# A minibinder for small ribosomal subunit protein eS17

The starting design is a 94-residue minibinder that meets small ribosomal subunit protein eS17 with its second and third helices. Every structure and binding outcome here comes from prediction, not measurement.

Target sequence: MGNIRTSFVKRTSKELIEIHQGVFTTDFDENKKLVAEKSTVSTKHLRNKIAGYVTRLVRQQQAEM

Starting design: LSRKEKEAMIRKMYEEVAAKARKRIAKTSLTDEKAVDAAVDAIMDDISAVTRLARRLGLSSETISRLLKEALKVVSDFYENYLKVKAALEAASQ

Predicted complex (target, then binder):
């Protein structure tokens, strides 16, 4: 299990991508701002982990195209 | 159904998910990592089911994001509390 793959981080990242299809990018810094806008996750630490996982998922999706 | 009626239905469903989540959280020991993970998964399953229905009903992503906020905050606060307990236990073991 990777250090950013806790159940909460993984599940929340997938939910945000499901809700906001086509919004997240391969740029971590951009996704960090988007996660802060689109979620009620209160701590910066967890938001940054979610942004990292979202970025990984988007990069994976684009590589499979 | 009108857009307002669809939104009210989804709002109520997310509120019910939040209430159910609070009951599950009250029964979950923060020192039991497997139980915490199982509780998070169960709560997120309920959230995801409502989200899929909301999308089928044609609600916008902005509307869904707004309506989901309480339920997501409930599970987020729970997980943050678990992380505090975990950190405290790791510090005590060093």
């Amino acid at each position: 299990m990777g250090n950013i793959r806790t159940s909460f981080v993984k599940r929340t990242s997938k939910e945000l991508i499901e809700i906001h299809q086509g919004v997240f990018t391969t740029d971590f810094d951009e996704n960090k701002k988007l996660v802060a806008e689109k979620s009620t996750v209160s701590t910066k630490h967890l938001r940054n982990k979610i942004a990292g996982y979202v970025t990984r998922l988007v990069r994976q999706q684009q590589a499979e195209m | 159904l009108s857009r307002k009626e669809k939104e009210a239905m989804i709002r109520k469903m997310y509120e019910e998910v939040a209430a159910k989540a609070r009951k599950r959280i009250a029964k979950t020991s923060l020192t039991d990592e497997k139980a915490v993970d199982a509780a998070v998964d169960a709560i997120m399953d309920d959230i995801s089911a409502v989200t899929r229905l909301a999308r089928r009903l044609g609600l916008s992503s902005e509307t869904i994001s707004r309506l989901l906020k309480e339920a997501l905050k409930v599970v987020s606060d729970f997980y943050e509390n678990y992380l505090k307990v975990k950190a405290a236990l790791e510090a005590a073991s060093q």

The binder's helix 2 runs along the target helix bearing Phe8, Arg11, Glu15 and Glu18. Helix 3 stretches from the target's Ile19 past Phe8 and the Thr40–Thr43 loop to Leu46. Each variant changes binder residues in the running best, at first the starting design, and is compared with it.

## The long faces of helices 2 and 3

Q: Thr51 hydrogen-bonds to the target's Glu15 and touches Ile19, while Glu80 hydrogen-bonds to the target's Ser42 and Thr43. Do Thr51 to Ile and Glu80 to Pro improve or worsen binding?

A: They are predicted to worsen it greatly. Ile51 only rests against Glu15, and Pro80 hardly reaches the loop. Both give up hydrogen bonds, and proline probably disturbs helix 3 too.

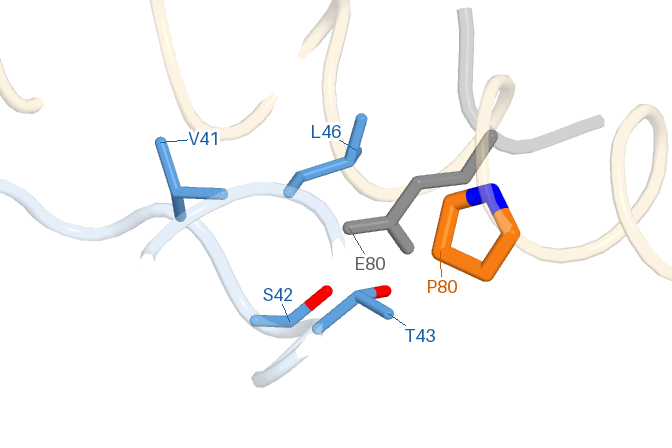
Glu80 to Pro near the target's Ser42 and Thr43, with the old side chain gray, the new one orange and target residues blue. These views use one predicted model apiece and draw its polar contacts as dashes; the text counts only contacts that most of the models share.

Q: Lys73 grazes the target's Thr40, and Tyr79 lies against its Phe8 and Leu46. Do Lys73 to Leu and Tyr79 to Trp improve binding?

A: No, the prediction is roughly neutral. Leu73 meets the target's Ser42, and Trp79 keeps tyrosine's partners while reaching Arg5. Either large aromatic seems to suit this hydrophobic patch.

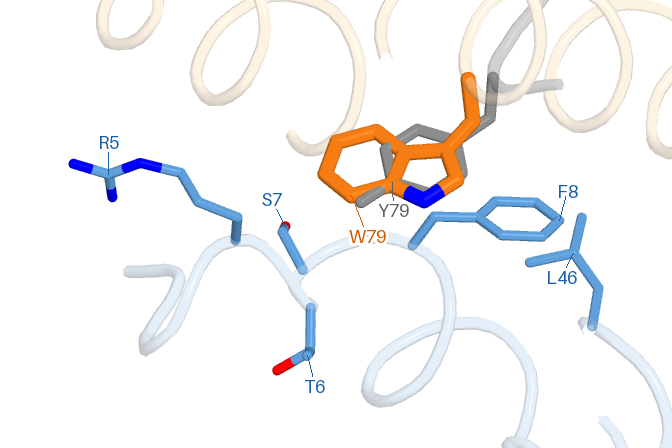
Tyr79 to Trp beside the target's Arg5, Phe8 and Leu46.

Q: Asp45 forms a salt bridge with the target's Arg11, and Glu80 bonds to the target's loop. Should I worry that Asp45 to Thr and Glu80 to Asp might wreck binding?

A: No, they seem to leave predicted binding alone. Thr45 still hydrogen-bonds to Arg11. Asp80 merely touches Thr43, while the binder's Ser76 picks up the backbone of Ser42. Keeping a negative charge at 80 may matter more than keeping its exact bonds.

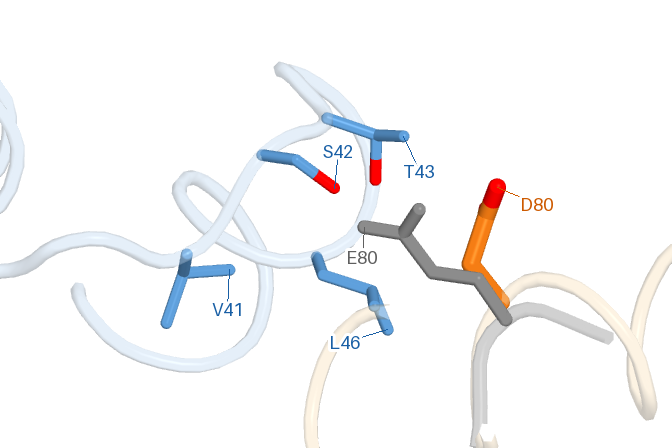
Glu80 to Asp near the target's Ser42, Thr43 and Leu46.

Q: Arg55 pairs with the target's Glu18 and hydrogen-bonds to Gln21, while Lys69 has a backbone hydrogen bond with the target's Thr40. Are Arg55 to Val and Lys69 to Ala better or worse for binding?

A: Neither; the prediction looks neutral. Val55 scarcely reaches Glu18, and Ala69 still touches Thr40. The salt bridge appears dispensable, perhaps because water competes for it at the interface's edge.

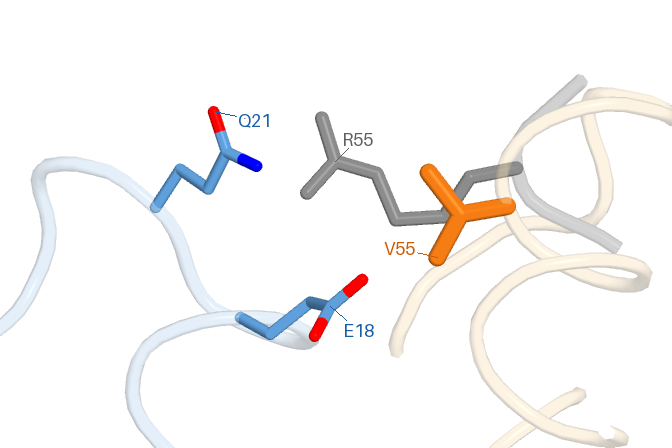
Arg55 to Val facing the target's Glu18 and Gln21.

Q: Val40 rests on the target's Phe8, and Glu80 bonds to its Ser42 and Thr43. Do Val40 to Glu and Glu80 to His improve binding?

A: No, they make predicted binding worse. Glu40 keeps the Phe8 contact and bonds to its backbone, while His80 only touches Thr43. A charge beside an aromatic ring, the missing acid at 80, or both could be responsible.

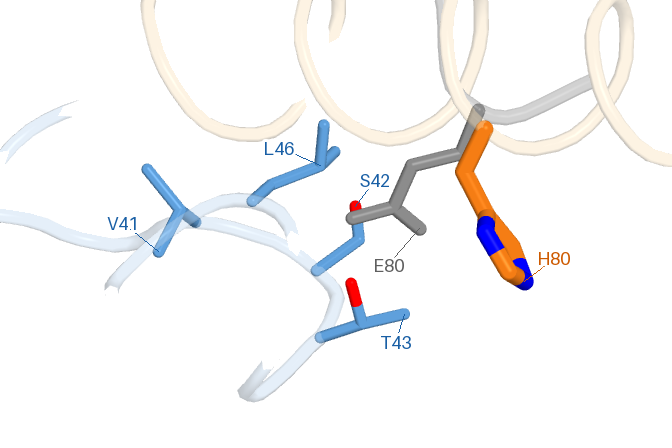
Glu80 to His near the target's Ser42 and Thr43.

## Around the target's Ile19 and Thr40

Q: Ser61 touches the target's Ile19, and Lys73 just brushes its Thr40. Should I be concerned about Ser61 to Asn with Lys73 to Arg?

A: Yes, binding is predicted to worsen. Asn61 bonds to the backbone of Ile19, and Arg73 gains a backbone bond with Thr40. However, the binder's Ser65 and Lys69 lose their bonds to the target's Lys38 and Thr40, so the new contacts may only displace old ones.

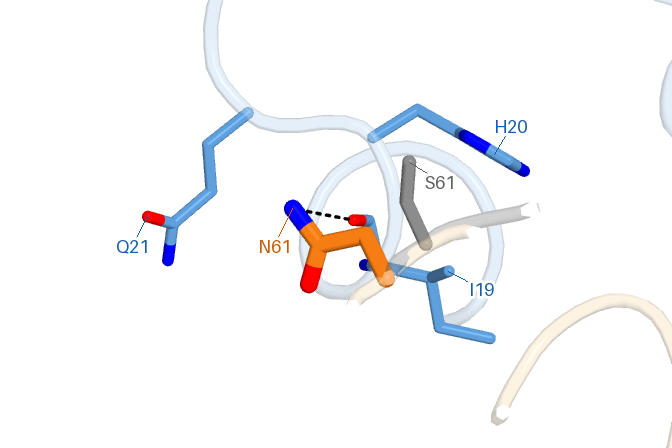
Ser61 to Asn beside the target's Ile19, His20 and Gln21.

Q: Arg52 has no lasting contact with the target, and Lys73 sits at the fringe of its Thr40. Do Arg52 to Trp and Lys73 to Gln help or hurt binding?

A: Neither, by prediction. Trp52 finds no steady partner, and Gln73 stays marginal. Even a large side chain seems to add little if it does not reach the target.

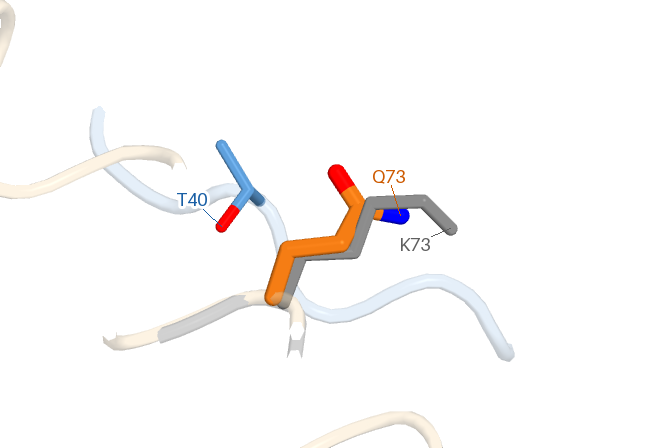
Lys73 to Gln near the target's Thr40.

Q: Ser61 lies against the target's Ile19, and Lys69 bonds with its Thr40. Do Ser61 to Gln and Lys69 to His improve binding?

A: Yes, predicted binding improves, and this variant becomes the running best. Gln61 reaches the target's His20 and hydrogen-bonds to the backbone of Gln21. His69 leans on Thr40, whose backbone bond passes to the binder's Leu72. Glutamine's extra reach over serine and asparagine may help, though neither change is tested alone.

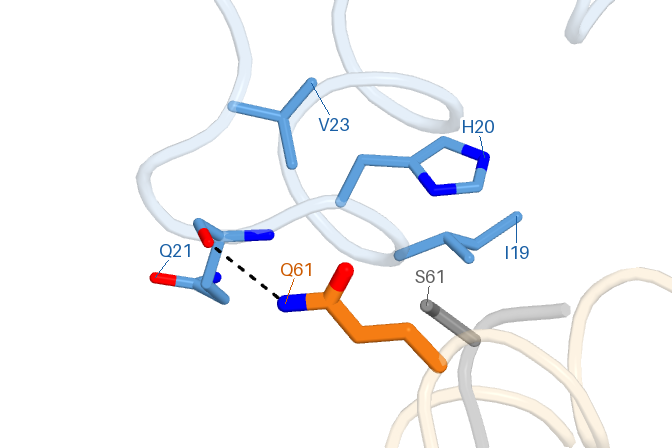
Ser61 to Gln beside the target's Ile19, His20, Gln21 and Val23.

## The target's first helix and the Thr40–Thr43 loop

Q: Asp37 skims the target's Arg5, and Met44 spans its Arg11 and Glu15. Should I worry about Asp37 to Phe with Met44 to Ile?

A: Yes, binding is predicted to fall sharply. Phe37 settles against Arg5, but Ile44 touches only Arg11. Branched isoleucine may lack methionine's flexible reach, and removing an acid near Arg5 could also hurt.

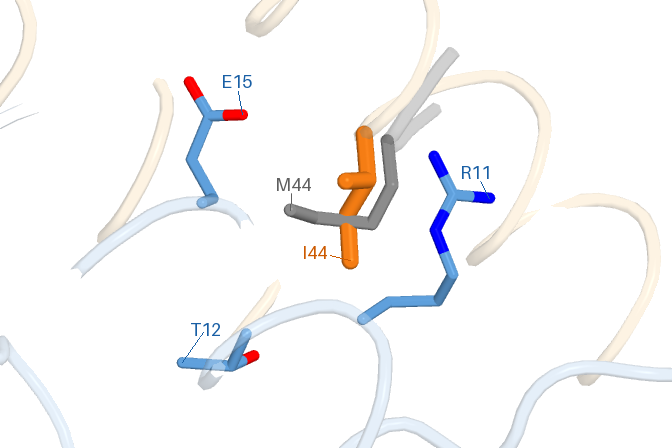
Met44 to Ile facing the target's Arg11, Thr12 and Glu15.

Q: His69 touches the target's Thr40, while Glu80 bonds to its Ser42 and touches Val41 and Thr43. Do His69 to Lys and Glu80 to Met improve or worsen binding?

A: They worsen the prediction considerably. Lys69 takes back the Thr40 bond from the binder's Leu72, and Met80 keeps only a contact with Thr43. Lysine served at 69 in the starting design, so suspicion falls more on the uncharged methionine.

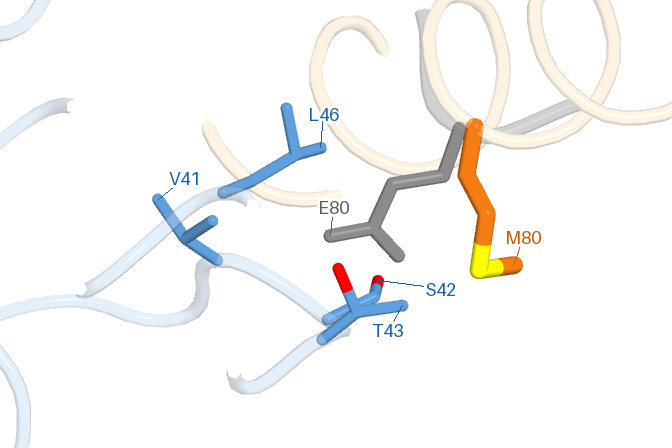
Glu80 to Met near the target's Val41, Ser42 and Thr43.

Q: Lys73 now rests on the target's Thr40, and Tyr79 covers its Phe8 and Leu46. Do Lys73 to Pro and Tyr79 to His improve binding?

A: No, the prediction is far worse, and the binder cannot be placed reliably enough to read contacts. Proline probably disrupts helix 3, and the smaller, more polar histidine may cover the hydrophobic patch poorly.

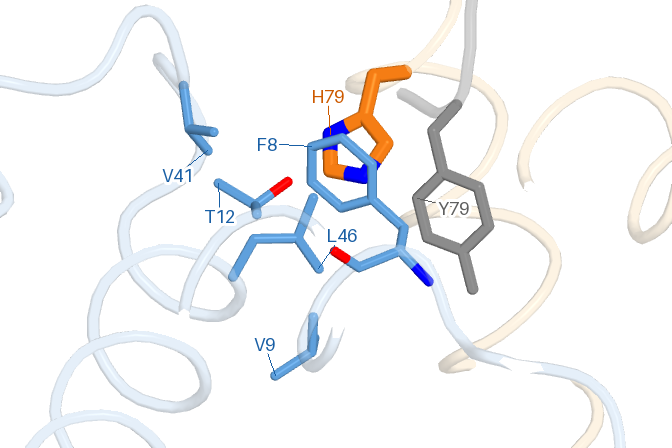
Tyr79 to His, with the variant laid onto the earlier design's pose near the target's Phe8 and Leu46.

Q: Asp41 forms a salt bridge with the target's Arg11, and Lys73 touches its Thr40. Might Asp41 to Val and Lys73 to Tyr wreck binding?

A: No, they are expected to enhance it, and both carry into the running best. The binder's Val41 lies against Arg11, Tyr73 lies against Thr40, and the binder's Asp37 and Val40 gain contacts with the target's Ser7. Closer packing at either site may outweigh the lost salt bridge.

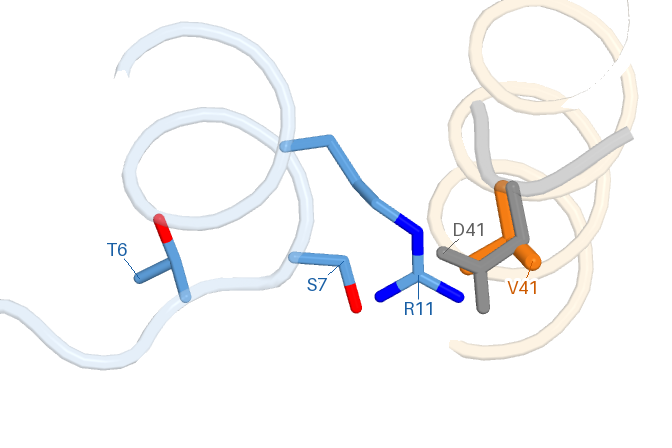
Asp41 to Val beside the target's Ser7 and Arg11.

Q: The binder's Val41 touches the target's Arg11, and Leu68 touches the target's Glu15 and Ile19. Are Val41 to Glu and Leu68 to Ser better or worse for binding?

A: Better, by prediction, and this becomes the running best. Glu41 forms a salt bridge with Arg11, hydrogen-bonds to Ser7 and packs against both, seemingly combining aspartate's charge with valine's contact. Ser68 hardly reaches Ile19, and its own effect is unclear.

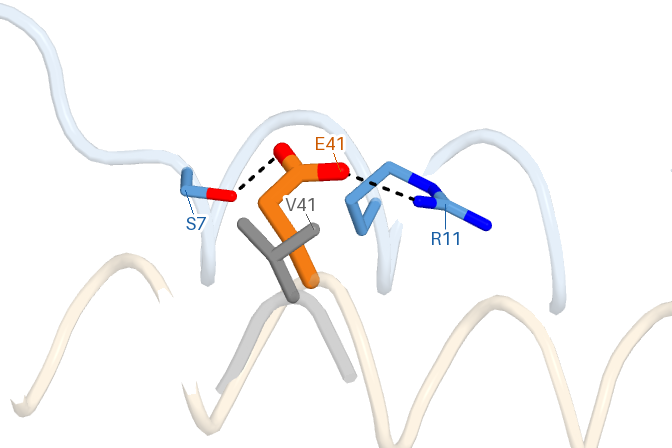
Val41 to Glu beside the target's Ser7 and Arg11.

Q: Asp37 grazes the target's Ser7, and Ile47 rests on its Glu15. Do Asp37 to Tyr and Ile47 to Arg improve binding?

A: No, they make predicted binding much worse. Tyr37 reaches the target's Ile4 and Arg5, and Arg47 forms a salt bridge with Glu15. Yet the binder's Met44 and Ser48 lose Glu15, suggesting that the added bulk unsettles an existing fit.

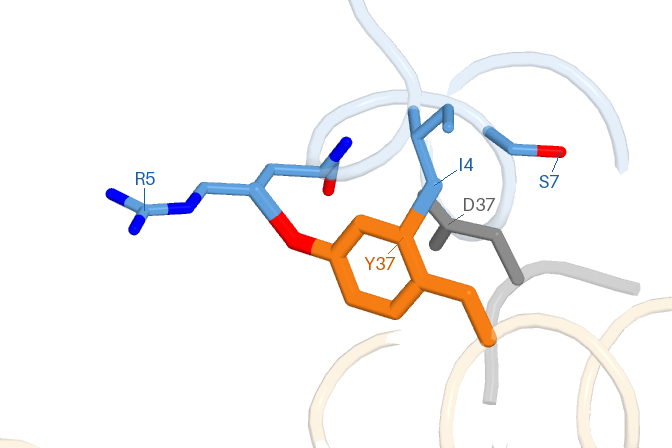
Asp37 to Tyr near the target's Ile4, Arg5 and Ser7.

Q: Glu33 only skims the target's Gly2, while Glu80 bonds to its Ser42 and Thr43. Should I worry about Glu33 to Ala with Glu80 to Arg?

A: Yes, a large predicted loss follows. Neither new residue holds a steady contact, and even the binder's distant Gln61 loses its partners. Reversing the charge at 80 plausibly dislodges helix 3.

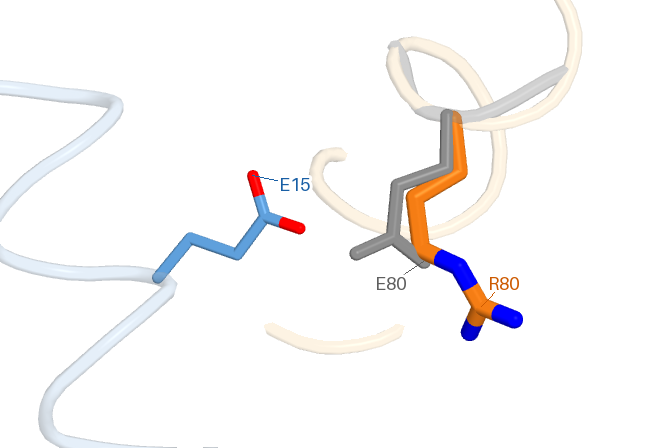
Glu80 to Arg, with the old binder laid onto the new pose and the target's Glu15 drawn.

## Around the target's Glu15 and Glu18

Q: Arg55 pairs with the target's Glu18, and His69 touches its Thr40. Do Arg55 to Asn and His69 to Gln help or hurt binding?

A: Neither; predicted binding holds about level. Asn55 hydrogen-bonds to Glu18, and Gln69 largely lets go of Thr40. Both positions again appear tolerant.

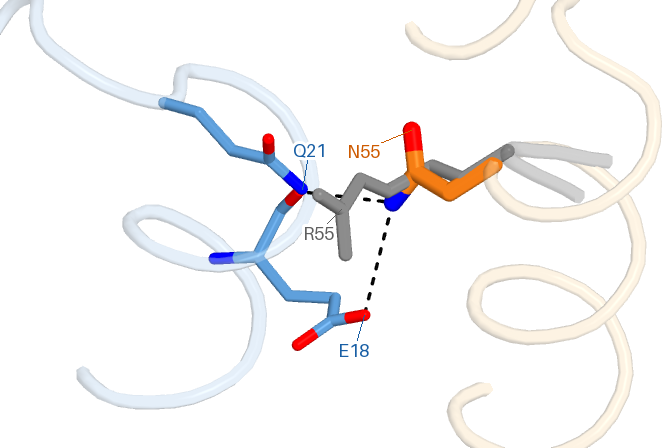
Arg55 to Asn facing the target's Glu18 and Gln21.

Q: Ile47 lies against the target's Glu15, and Tyr73 against its Thr40. Do Ile47 to Val and Tyr73 to Met improve binding?

A: No, the prediction is roughly neutral. Both keep their partners, so a compact hydrophobic residue seems enough at 47, and 73 apparently needs no ring.

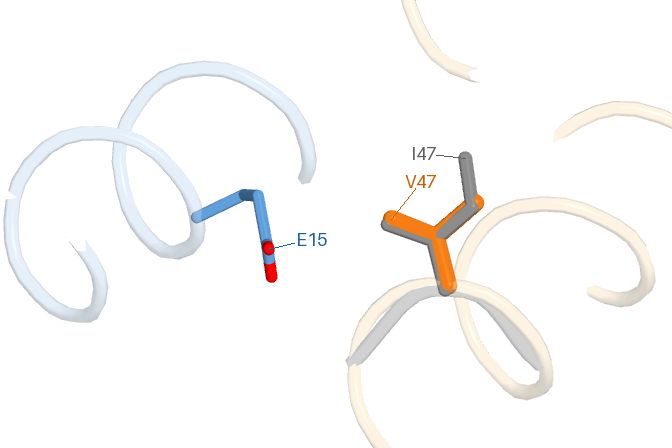
Ile47 to Val beside the target's Glu15.

Q: Met44 touches the target's Arg11 and Glu15, and Ile47 also meets Glu15. Should I fear for binding with Met44 to Trp and Ile47 to Arg?

A: Yes, it is predicted to be far worse. Trp44 spreads over the target's Phe8, Arg11, Thr12 and Glu15, and Arg47 pairs with Glu15. The binder's Ser48 and Thr51 lose their hydrogen bonds to Glu15, probably through crowding. Both variants with Arg47 fare badly, though each carries another change.

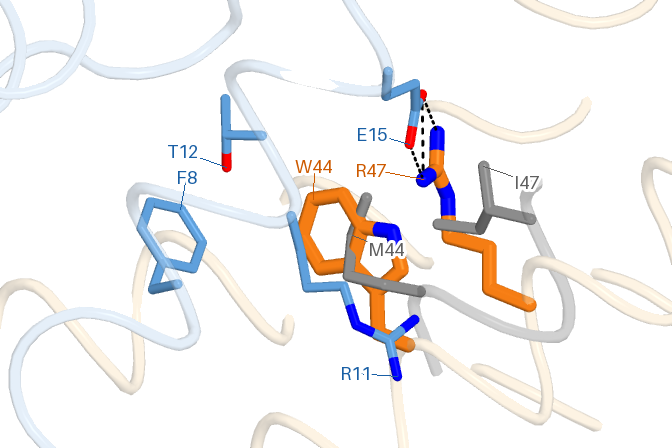
Met44 to Trp and Ile47 to Arg against the target's Phe8, Arg11, Thr12 and Glu15.

## What the target wants

The overall best is the variant that introduced Glu41 and Ser68, with Gln61, His69 and Tyr73 carried forward. It is predicted to bind far better than the starting design, with a confidently modelled interface.

Final design: LSRKEKEAMIRKMYEEVAAKARKRIAKTSLTDEKAVDAAVEAIMDDISAVTRLARRLGLSQETISRLSHEALYVVSDFYENYLKVKAALEAASQ

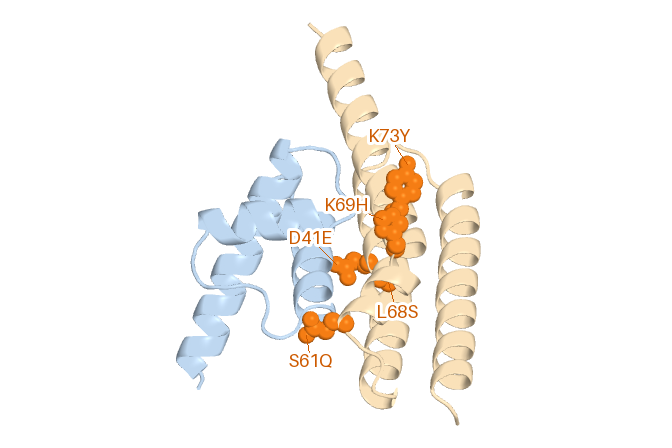
The final complex, with the target pale blue, the binder pale orange and side chains that differ from the start as orange spheres.

Since changes come in pairs, preferences at single positions are inferences. On the binder's helix 2, the predictions favor glutamate at 41 for the target's Ser7 and Arg11, flexible methionine at 44, and a compact hydrophobic residue at 47. That leaves room for the binder's Ser48 and Thr51 to hydrogen-bond to the target's Glu15.

On helix 3, they favor glutamine at 61 to reach the target's His20 and Gln21, a large aromatic at 79 over its Phe8 and Leu46, and an acid at 80 by its Ser42 and Thr43. Binder positions 55, 69 and 73 tolerate varied side chains.

They disfavor proline in helix 3, neutral or positive residues at 80, aromatics at 37 and crowding around the target's Glu15, where new contacts come at the expense of established hydrogen bonds.